# Editing a minibinder against an ArsR family regulator

The target is a bacterial DNA-binding transcriptional regulator of the ArsR family.

Target sequence: MLDQVDELDLVFHALADPTRRAMVERMTSGPVSVSELARPLPMSLAAALQHVQVLEASGLVHTQKEGRVRMCRIEPKILRNAEKWITERRATWEARLDRLDKLLGED

Starting binder: SSEELKQLPGFSSSALLEIAFNVLEDNPGDDDMVNQALELIRMVMEHKGMSVEDVIEEFKEDFPPEVIELVRSRLQ

Predicted starting complex, target first:
């Protein structure tokens, strides 16, 4: 019961930041180390790690030690859950507009 | 700063230090990244009351000597 609402809240919160969206974008081509994610950012390493932590807490990202390097990777099913919610809401709204349009179109 | 570290509860001190050492190993010619990694190490040291010797003893067998000596020389 609480899990679905908490999951969506955390995911949308995590994605409500342009830095975190850029990090997710970087990971679409495969796993990326923490240092690779931090390199292009105009912020401290500690601040970059705060962003990674928000992503991991949402379930969007998983971090794991692989040898001496900590790798970050996307959890695609978590992203699909957010996409599905958006898609279903848009489809429902569009279906209502289509019915209204038919009514106003003289039937 | 010590307040910045309190905002990273999902990372242990050892994990933060390991990440910083990885950054040093992976970015030796990038002064900005090197300085950021050293600052993270310094912040953990201050927060936990660790000496540079404590940090080096923890990581000396896991990282190349040049990374260890960089930390020793810059944070001593």
């Amino acid at each position: 019961m609480l899990d679905q609402v908490d999951e969506l809240d955390l995911v949308f919160h995590a994605l409500a930041d342009p830095t975190r969206r850029a990090m997710v974008e970087r990971m679409t081509s495969g796993p990326v180390s923490v240092s690779e994610l931090a390199r292009p950012l105009p912020m401290s390493l500690a601040a970059a790690l705060q962003h990674v932590q928000v992503l991991e807490a949402s379930g969007l990202v998983h971090t794991q030690k692989e040898g001496r390097v900590r790798m970050c990777r996307i959890e695609p099913k978590i992203l699909r859950n957010a996409e599905k919610w958006i898609t279903e809401r848009r489809a429902t709204w569009e279906a209502r507009l289509d019915r209204l349009d038919k009514l106003l179109g003289e039937d | 700063s010590s307040e910045e570290l309190k905002q990273l509860p999902g990372f242990s001190s050892s994990a933060l230090l390991e990440i910083a050492f990885n950054v040093l190993e992976d970015n030796p010619g990038d002064d900005d990244m090197v300085n950021q990694a050293l600052e993270l190490i310094r912040m953990v040291m201050e927060h936990k009351g660790m000496s540079v010797e404590d940090v080096i003893e923890e990581f000396k067998e896991d990282f190349p000597p040049e990374v260890i000596e960089l930390v020793r020389s810059r944070l001593q």

Every structure here is a computed model of binder and target, and every binding outcome is a prediction rather than a measurement.

## Round 1

How does glutamate in place of the binder's Asn22 look for binding? Unremarkable, with predicted binding about the same. Asn22 hydrogen bonds to the backbone of target Arg68 and touches Val69. Glutamate keeps the Val69 contact but turns to the target's serines, bonding to Ser33 and resting against Ser35. In this design the trade may even out, and the starting sequence remains the current lead.

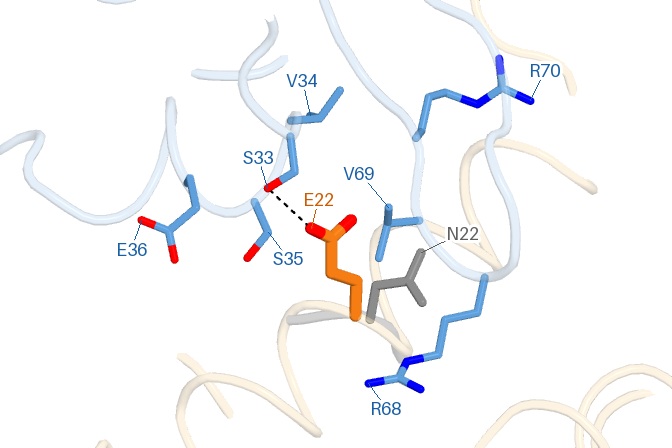
Glutamate (orange) in place of Asn22 (gray), with target residues including Ser33, Ser35, Arg68 and Val69 in blue. Here and below, any dashes link polar atoms that lie close in one sampled model; the text follows the consensus of the predictions, so the two can differ.

## Round 2

Does leucine in place of Glu4 weaken or strengthen the binder's grip? It strengthens the predicted grip. Glu4, in the first helix, only grazes target Ser44, Ala46 and Gln50, whereas leucine settles against Ala46, whose methyl group plausibly prefers a nonpolar neighbour. Contacts also shift elsewhere, with binder Ala15 now meeting target Arg70, so the gain may not be purely local. Leu4 is carried forward.

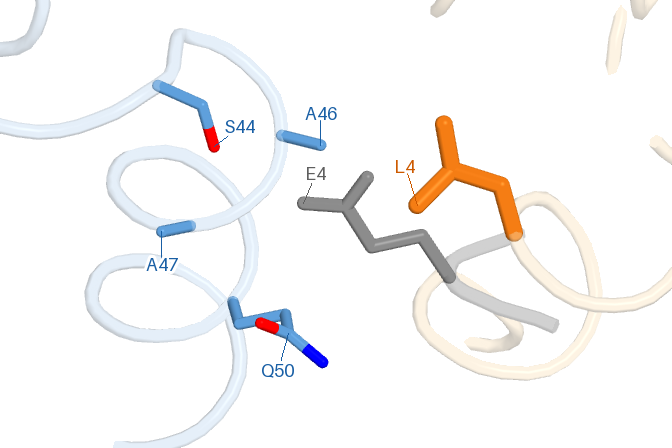
Leucine in place of Glu4, near target Ser44, Ala46 and Gln50.

## Round 3

Does tyrosine in place of Phe63 favour or disfavour binding? It does neither in the model. Both rings lie against target Arg68, and the added hydroxyl finds no new partner. The current lead keeps Phe63.

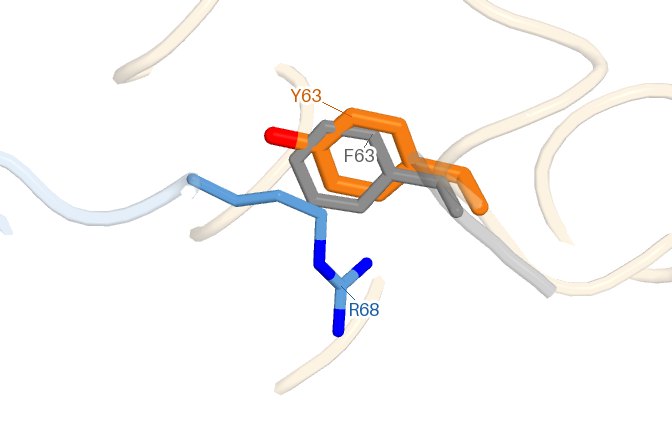
Tyrosine in place of Phe63, beside target Arg68.

## Round 4

What is the binding outcome of alanine in place of Glu25? Predicted binding is essentially unchanged. Glu25, in the second helix, forms a salt bridge with target Arg68, which alanine can hardly reach. The bridge seems to add little, perhaps because pairing two charges means pulling both away from water. Glu25 stays.

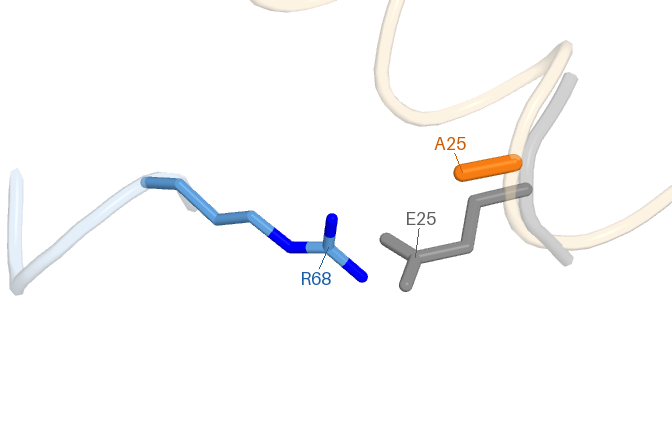
Alanine in place of Glu25, beside target Arg68.

## Round 5

How does isoleucine in place of Glu18 look? Promising: predicted binding improves. Glu18, also in the second helix, touches target Lys65 and forms a salt bridge with Arg70. Isoleucine gives up the charge and nestles against the target's Lys65, Val69 and Arg70. Lysine and arginine have long hydrocarbon stems, which together with valine probably make a good seat for a nonpolar side chain. Ile18 joins the current lead.

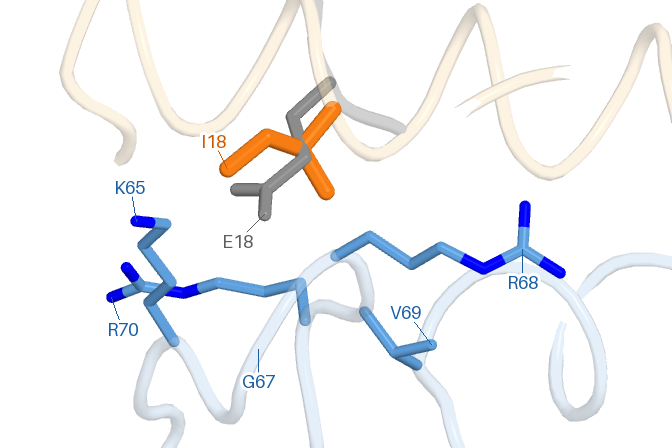
Isoleucine in place of Glu18, near target Lys65, Val69 and Arg70.

## Round 6

Does aspartate in place of Ala15 loosen or tighten the grip? It loosens the modelled grip. Alanine rests against target Arg70, and aspartate adds a salt bridge to that contact. Among several shifts elsewhere, however, binder Ile19 loses Arg70 and binder Asp62 loses its backbone hydrogen bond to target Arg68. The new charge pair may disturb more than it contributes, and Ala15 is kept.

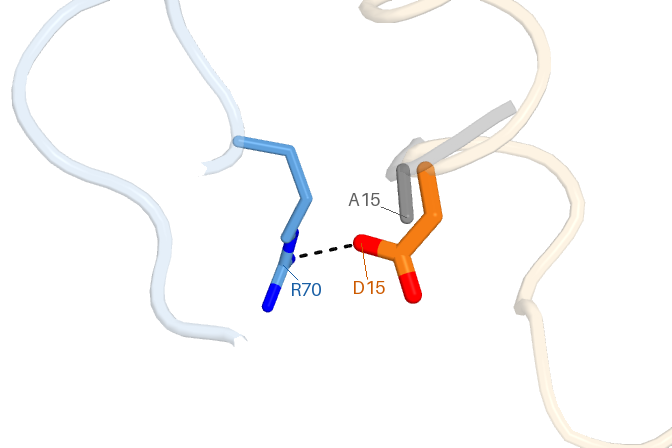
Aspartate in place of Ala15, beside target Arg70.

## Round 7

Is binding favoured or disfavoured by tryptophan in place of Ile18? Strongly disfavoured, the prediction says. Tryptophan touches target Lys65 and Arg68 but abandons isoleucine's contacts with Val69 and Arg70, and binder Ile19 also parts from Arg70. The double ring is probably too bulky for this seat. Ile18 stays.

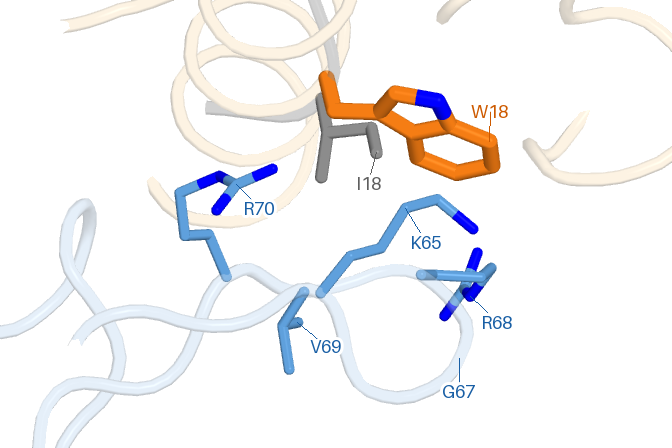
Tryptophan in place of Ile18, near target Lys65, Arg68, Val69 and Arg70.

## Round 8

What happens to binding with aspartate in place of Asn22? It is predicted to be severely impaired. The hydrogen bond to the backbone of target Arg68 disappears, and aspartate lies against Ser35 and Val69 instead. The two side chains are nearly the same size, but only asparagine's amide can donate a hydrogen bond to a backbone carbonyl. The current lead keeps Asn22 and seems to depend on it more than the starting design does.

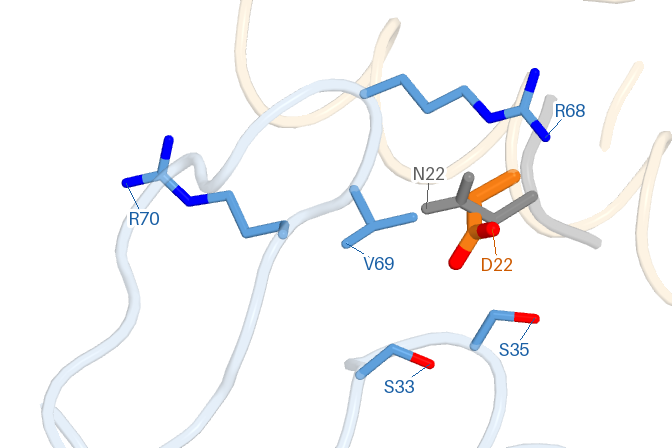
Aspartate in place of Asn22, near target Ser35, Arg68 and Val69.

## Round 9

How does phenylalanine in place of Leu40 look for binding? Unremarkable, with little predicted change. Leu40, in the third helix, only skims target Leu45 and Leu49, while the larger ring sits against both and reaches Ala46. The extra contact brings no evident benefit, so Leu40 remains.

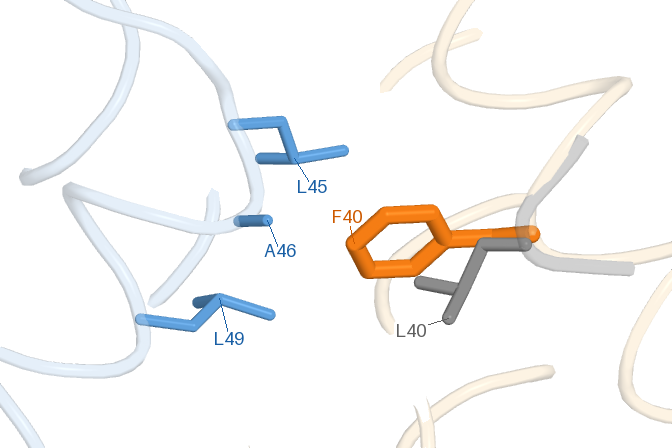
Phenylalanine in place of Leu40, near target Leu45, Ala46 and Leu49.

## Round 10

Does alanine in place of Met43 weaken or strengthen the hold on the target? It strengthens the computed hold. Neither side chain at this third-helix position makes lasting contact with the target. Binder Asn27 gains a hydrogen bond to target Arg39, which could reflect an indirect adjustment, but the contacts do not really explain the improvement. Ala43 joins Leu4 and Ile18 in the current lead.

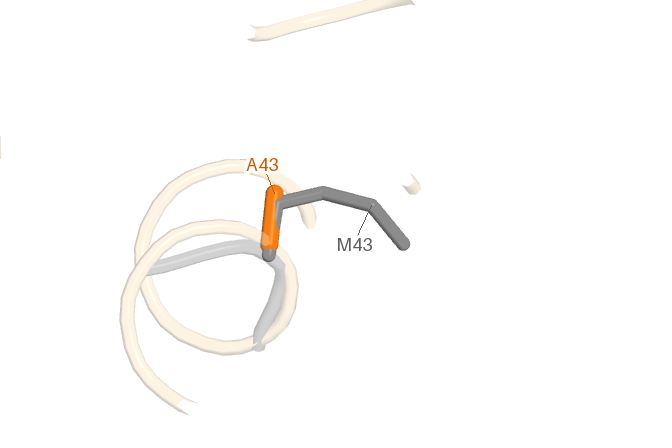
Alanine in place of Met43, with no target residue close enough to draw.

## Round 11

Does glutamate in place of Asn22, now made in the current lead, favour or disfavour binding? It heavily disfavours predicted binding. Asn22 here hydrogen bonds to the target backbone at both Arg68 and Arg70. Glutamate loses both bonds and leans on Ser35 and Val69, while binder Ile18 and Ile19 lose touch with Arg70. An edit that is neutral in round 1 is costly here, perhaps because more of the interface now relies on the asparagine. Asn22 stays.

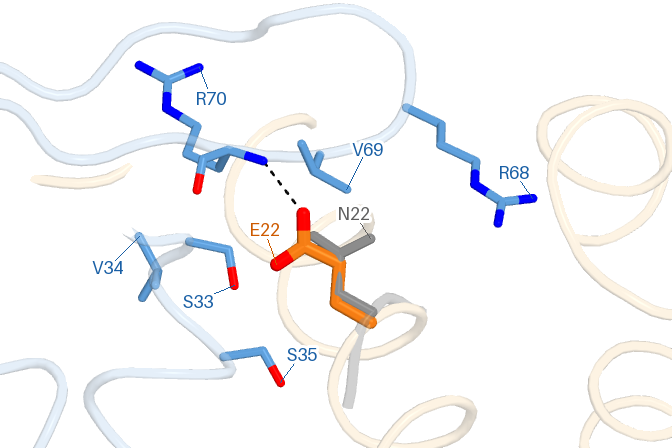
Glutamate in place of Asn22, near target Ser35, Arg68, Val69 and Arg70.

## Round 12

What is the outcome of arginine in place of Ile19? Predicted binding is greatly impaired. Ile19 sits against target Val34, Leu49 and Arg70. The variant cannot be placed reliably on the target, so its contacts are unknown, but a long, positive side chain is likely a poor match for a greasy patch bordered by another arginine. Ile19 is retained.

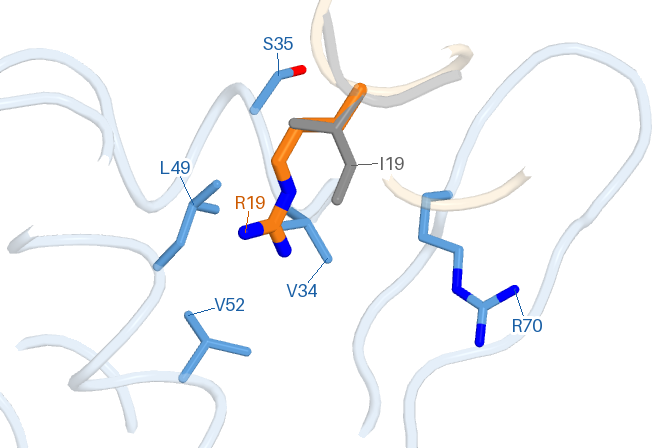
Arginine in place of Ile19, laid onto the earlier design's pose near target Val34, Leu49 and Arg70.

## Round 13

How does aspartate in place of Phe63 look? Unremarkable: modelled binding holds about level. Phenylalanine lies against target Arg68, which aspartate scarcely brushes despite its opposite charge. Together with the tyrosine result, this suggests a tolerant loop position. The current lead is unchanged.

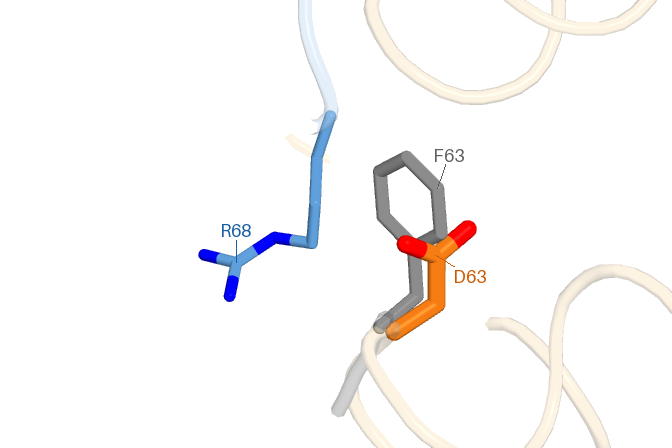
Aspartate in place of Phe63, beside target Arg68.

## Round 14

With Ala43 now in the binder, does phenylalanine in place of Leu40 weaken or strengthen the grip? Neither, as the predicted grip is essentially unchanged. The ring again turns leucine's glancing contacts into fuller ones, covering target Leu45, Ala46 and Leu49, while binder Asn27 loses its bond to target Arg39. Leu40 stays.

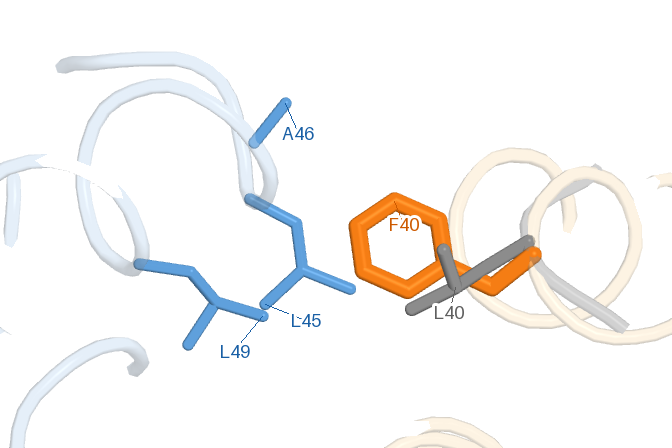
Phenylalanine in place of Leu40, with target Leu45, Ala46 and Leu49.

## Round 15

Does phenylalanine in place of Ala37 favour or disfavour binding? It is predicted to disfavour it sharply. Ala37, in the third helix, only just reaches target Leu45, and the variant yields no trustworthy bound arrangement to inspect. One possibility is that the ring has no room, crowding either the interface or the binder's own helices. Ala37 is kept.

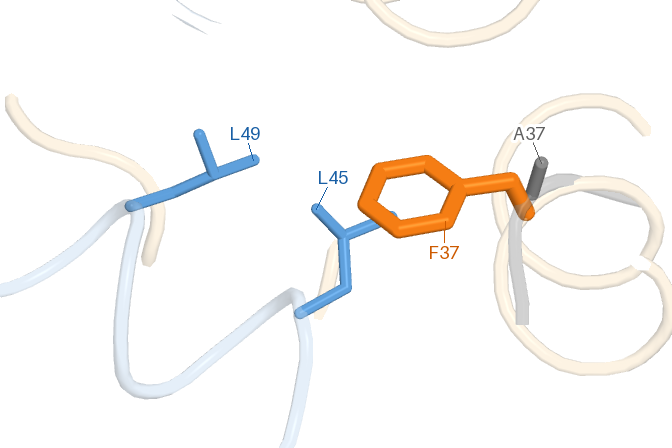
Phenylalanine in place of Ala37, laid onto the earlier design's pose near target Leu45 and Leu49.

## Round 16

What does serine in place of Gly10 do to binding? It leaves predicted binding much as it is. This loop residue hydrogen bonds to target Gln53 through its backbone, which serine can do too. Serine also rests against Gln53, to no clear advantage, so Gly10 remains.

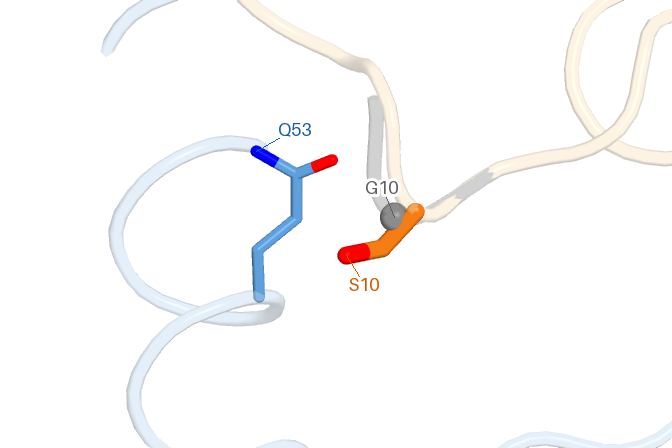
Serine in place of Gly10, beside target Gln53.

## Round 17

How does serine in place of Gln36 look for binding? Very poor; predicted binding deteriorates steeply. Gln36, in the third helix, lies across target Ser44 and Leu45 and hydrogen bonds to the Leu45 backbone. Serine keeps both interactions with Leu45 but loses Ser44. Farther off, binder Ile18 and Asn22 lose their links to target Arg70. The shorter side chain may keep its bond only by shifting the binder. Gln36 stays.

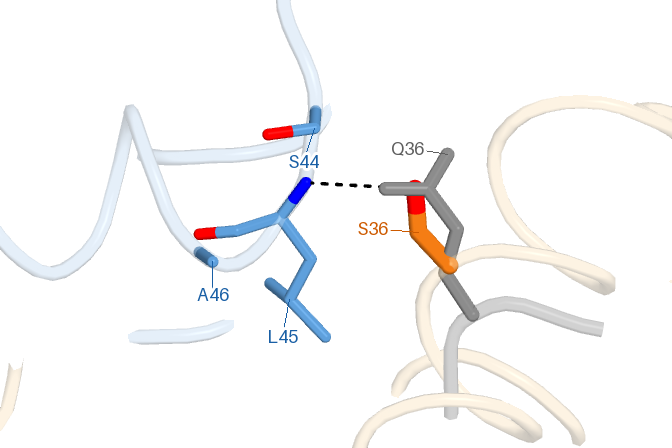
Serine in place of Gln36, near target Ser44, Leu45 and Ala46.

## Round 18

Does valine in place of Ile18 loosen or tighten the hold? Neither, by prediction. One carbon smaller, valine loses target Lys65 but still meets Val69 and Arg70. Tryptophan does the reverse and fares badly, which suggests that Val69 and Arg70 are the more important partners. The current lead keeps Ile18.

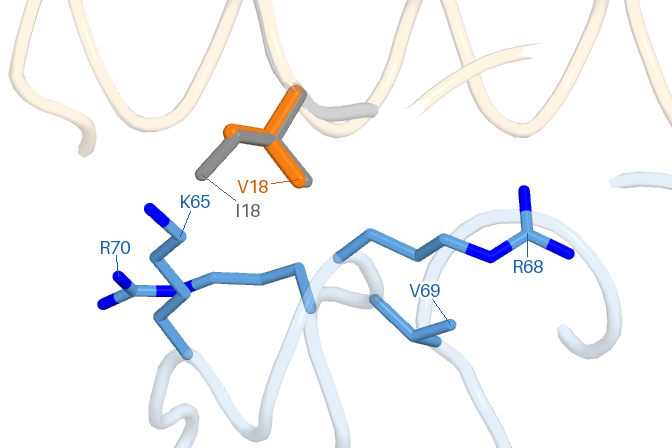
Valine in place of Ile18, near target Lys65, Val69 and Arg70.

## Round 19

Does asparagine in place of Gln7 favour or disfavour binding? It does neither in the model. Both residues hydrogen bond to target Gln53 through their own backbone, which may be why side-chain length matters little. Asparagine adds a contact with target Gln50, but the edit is not carried forward.

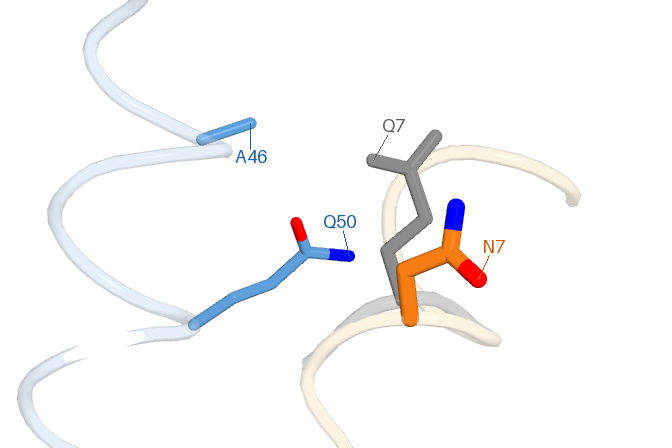
Asparagine in place of Gln7, near target Ala46 and Gln50.

## The resulting design

The best design overall is the one from round 10, with leucine in place of Glu4, isoleucine in place of Glu18 and alanine in place of Met43. Its predicted binding is far better than that of the starting design.

Final binder: SSELLKQLPGFSSSALLIIAFNVLEDNPGDDDMVNQALELIRAVMEHKGMSVEDVIEEFKEDFPPEVIELVRSRLQ

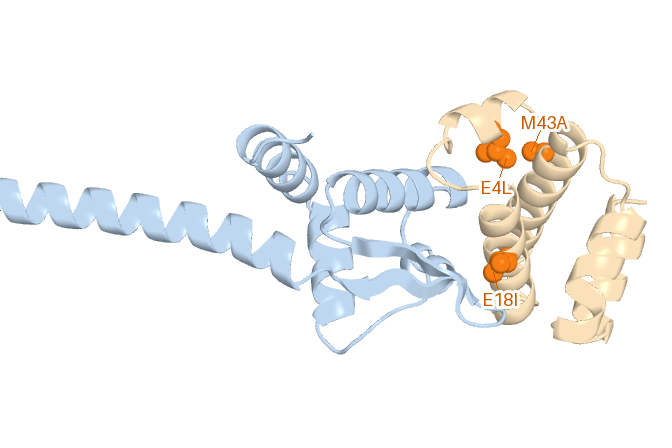
The whole final complex, with the target pale blue, the binder pale orange and the side chains that differ from the start as orange spheres.

## What this target wants

The predictions favour a second helix that fits closely against the target's Arg68 to Arg70 stretch. On the binder, that means a compact, branched nonpolar residue at 18 (isoleucine or valine), a nonpolar Ile19 reaching target Val34 and Leu49, and the amide of Asn22 bonding to the target backbone. In the third helix, they favour the long, polar Gln36 against target Ser44 and Leu45. Binder Leu8, Phe11 and Val23 add nonpolar contacts around target Leu45 and Leu49, although no round tests them.

Leucine at binder position 4 and alanine at 43 also help predicted binding, though neither holds a steady target contact in the final model. Positions 7, 10, 25, 40 and 63 tolerate the edits tried.

The predictions argue against bulky rings at binder positions 18 and 37, arginine at 19, acidic residues at 15 and, in the improved designs, at 22, and shortening Gln36 to serine. Although this face of the target is rich in arginine, the models reward snug nonpolar contact and hydrogen bonds to its backbone more than salt bridges.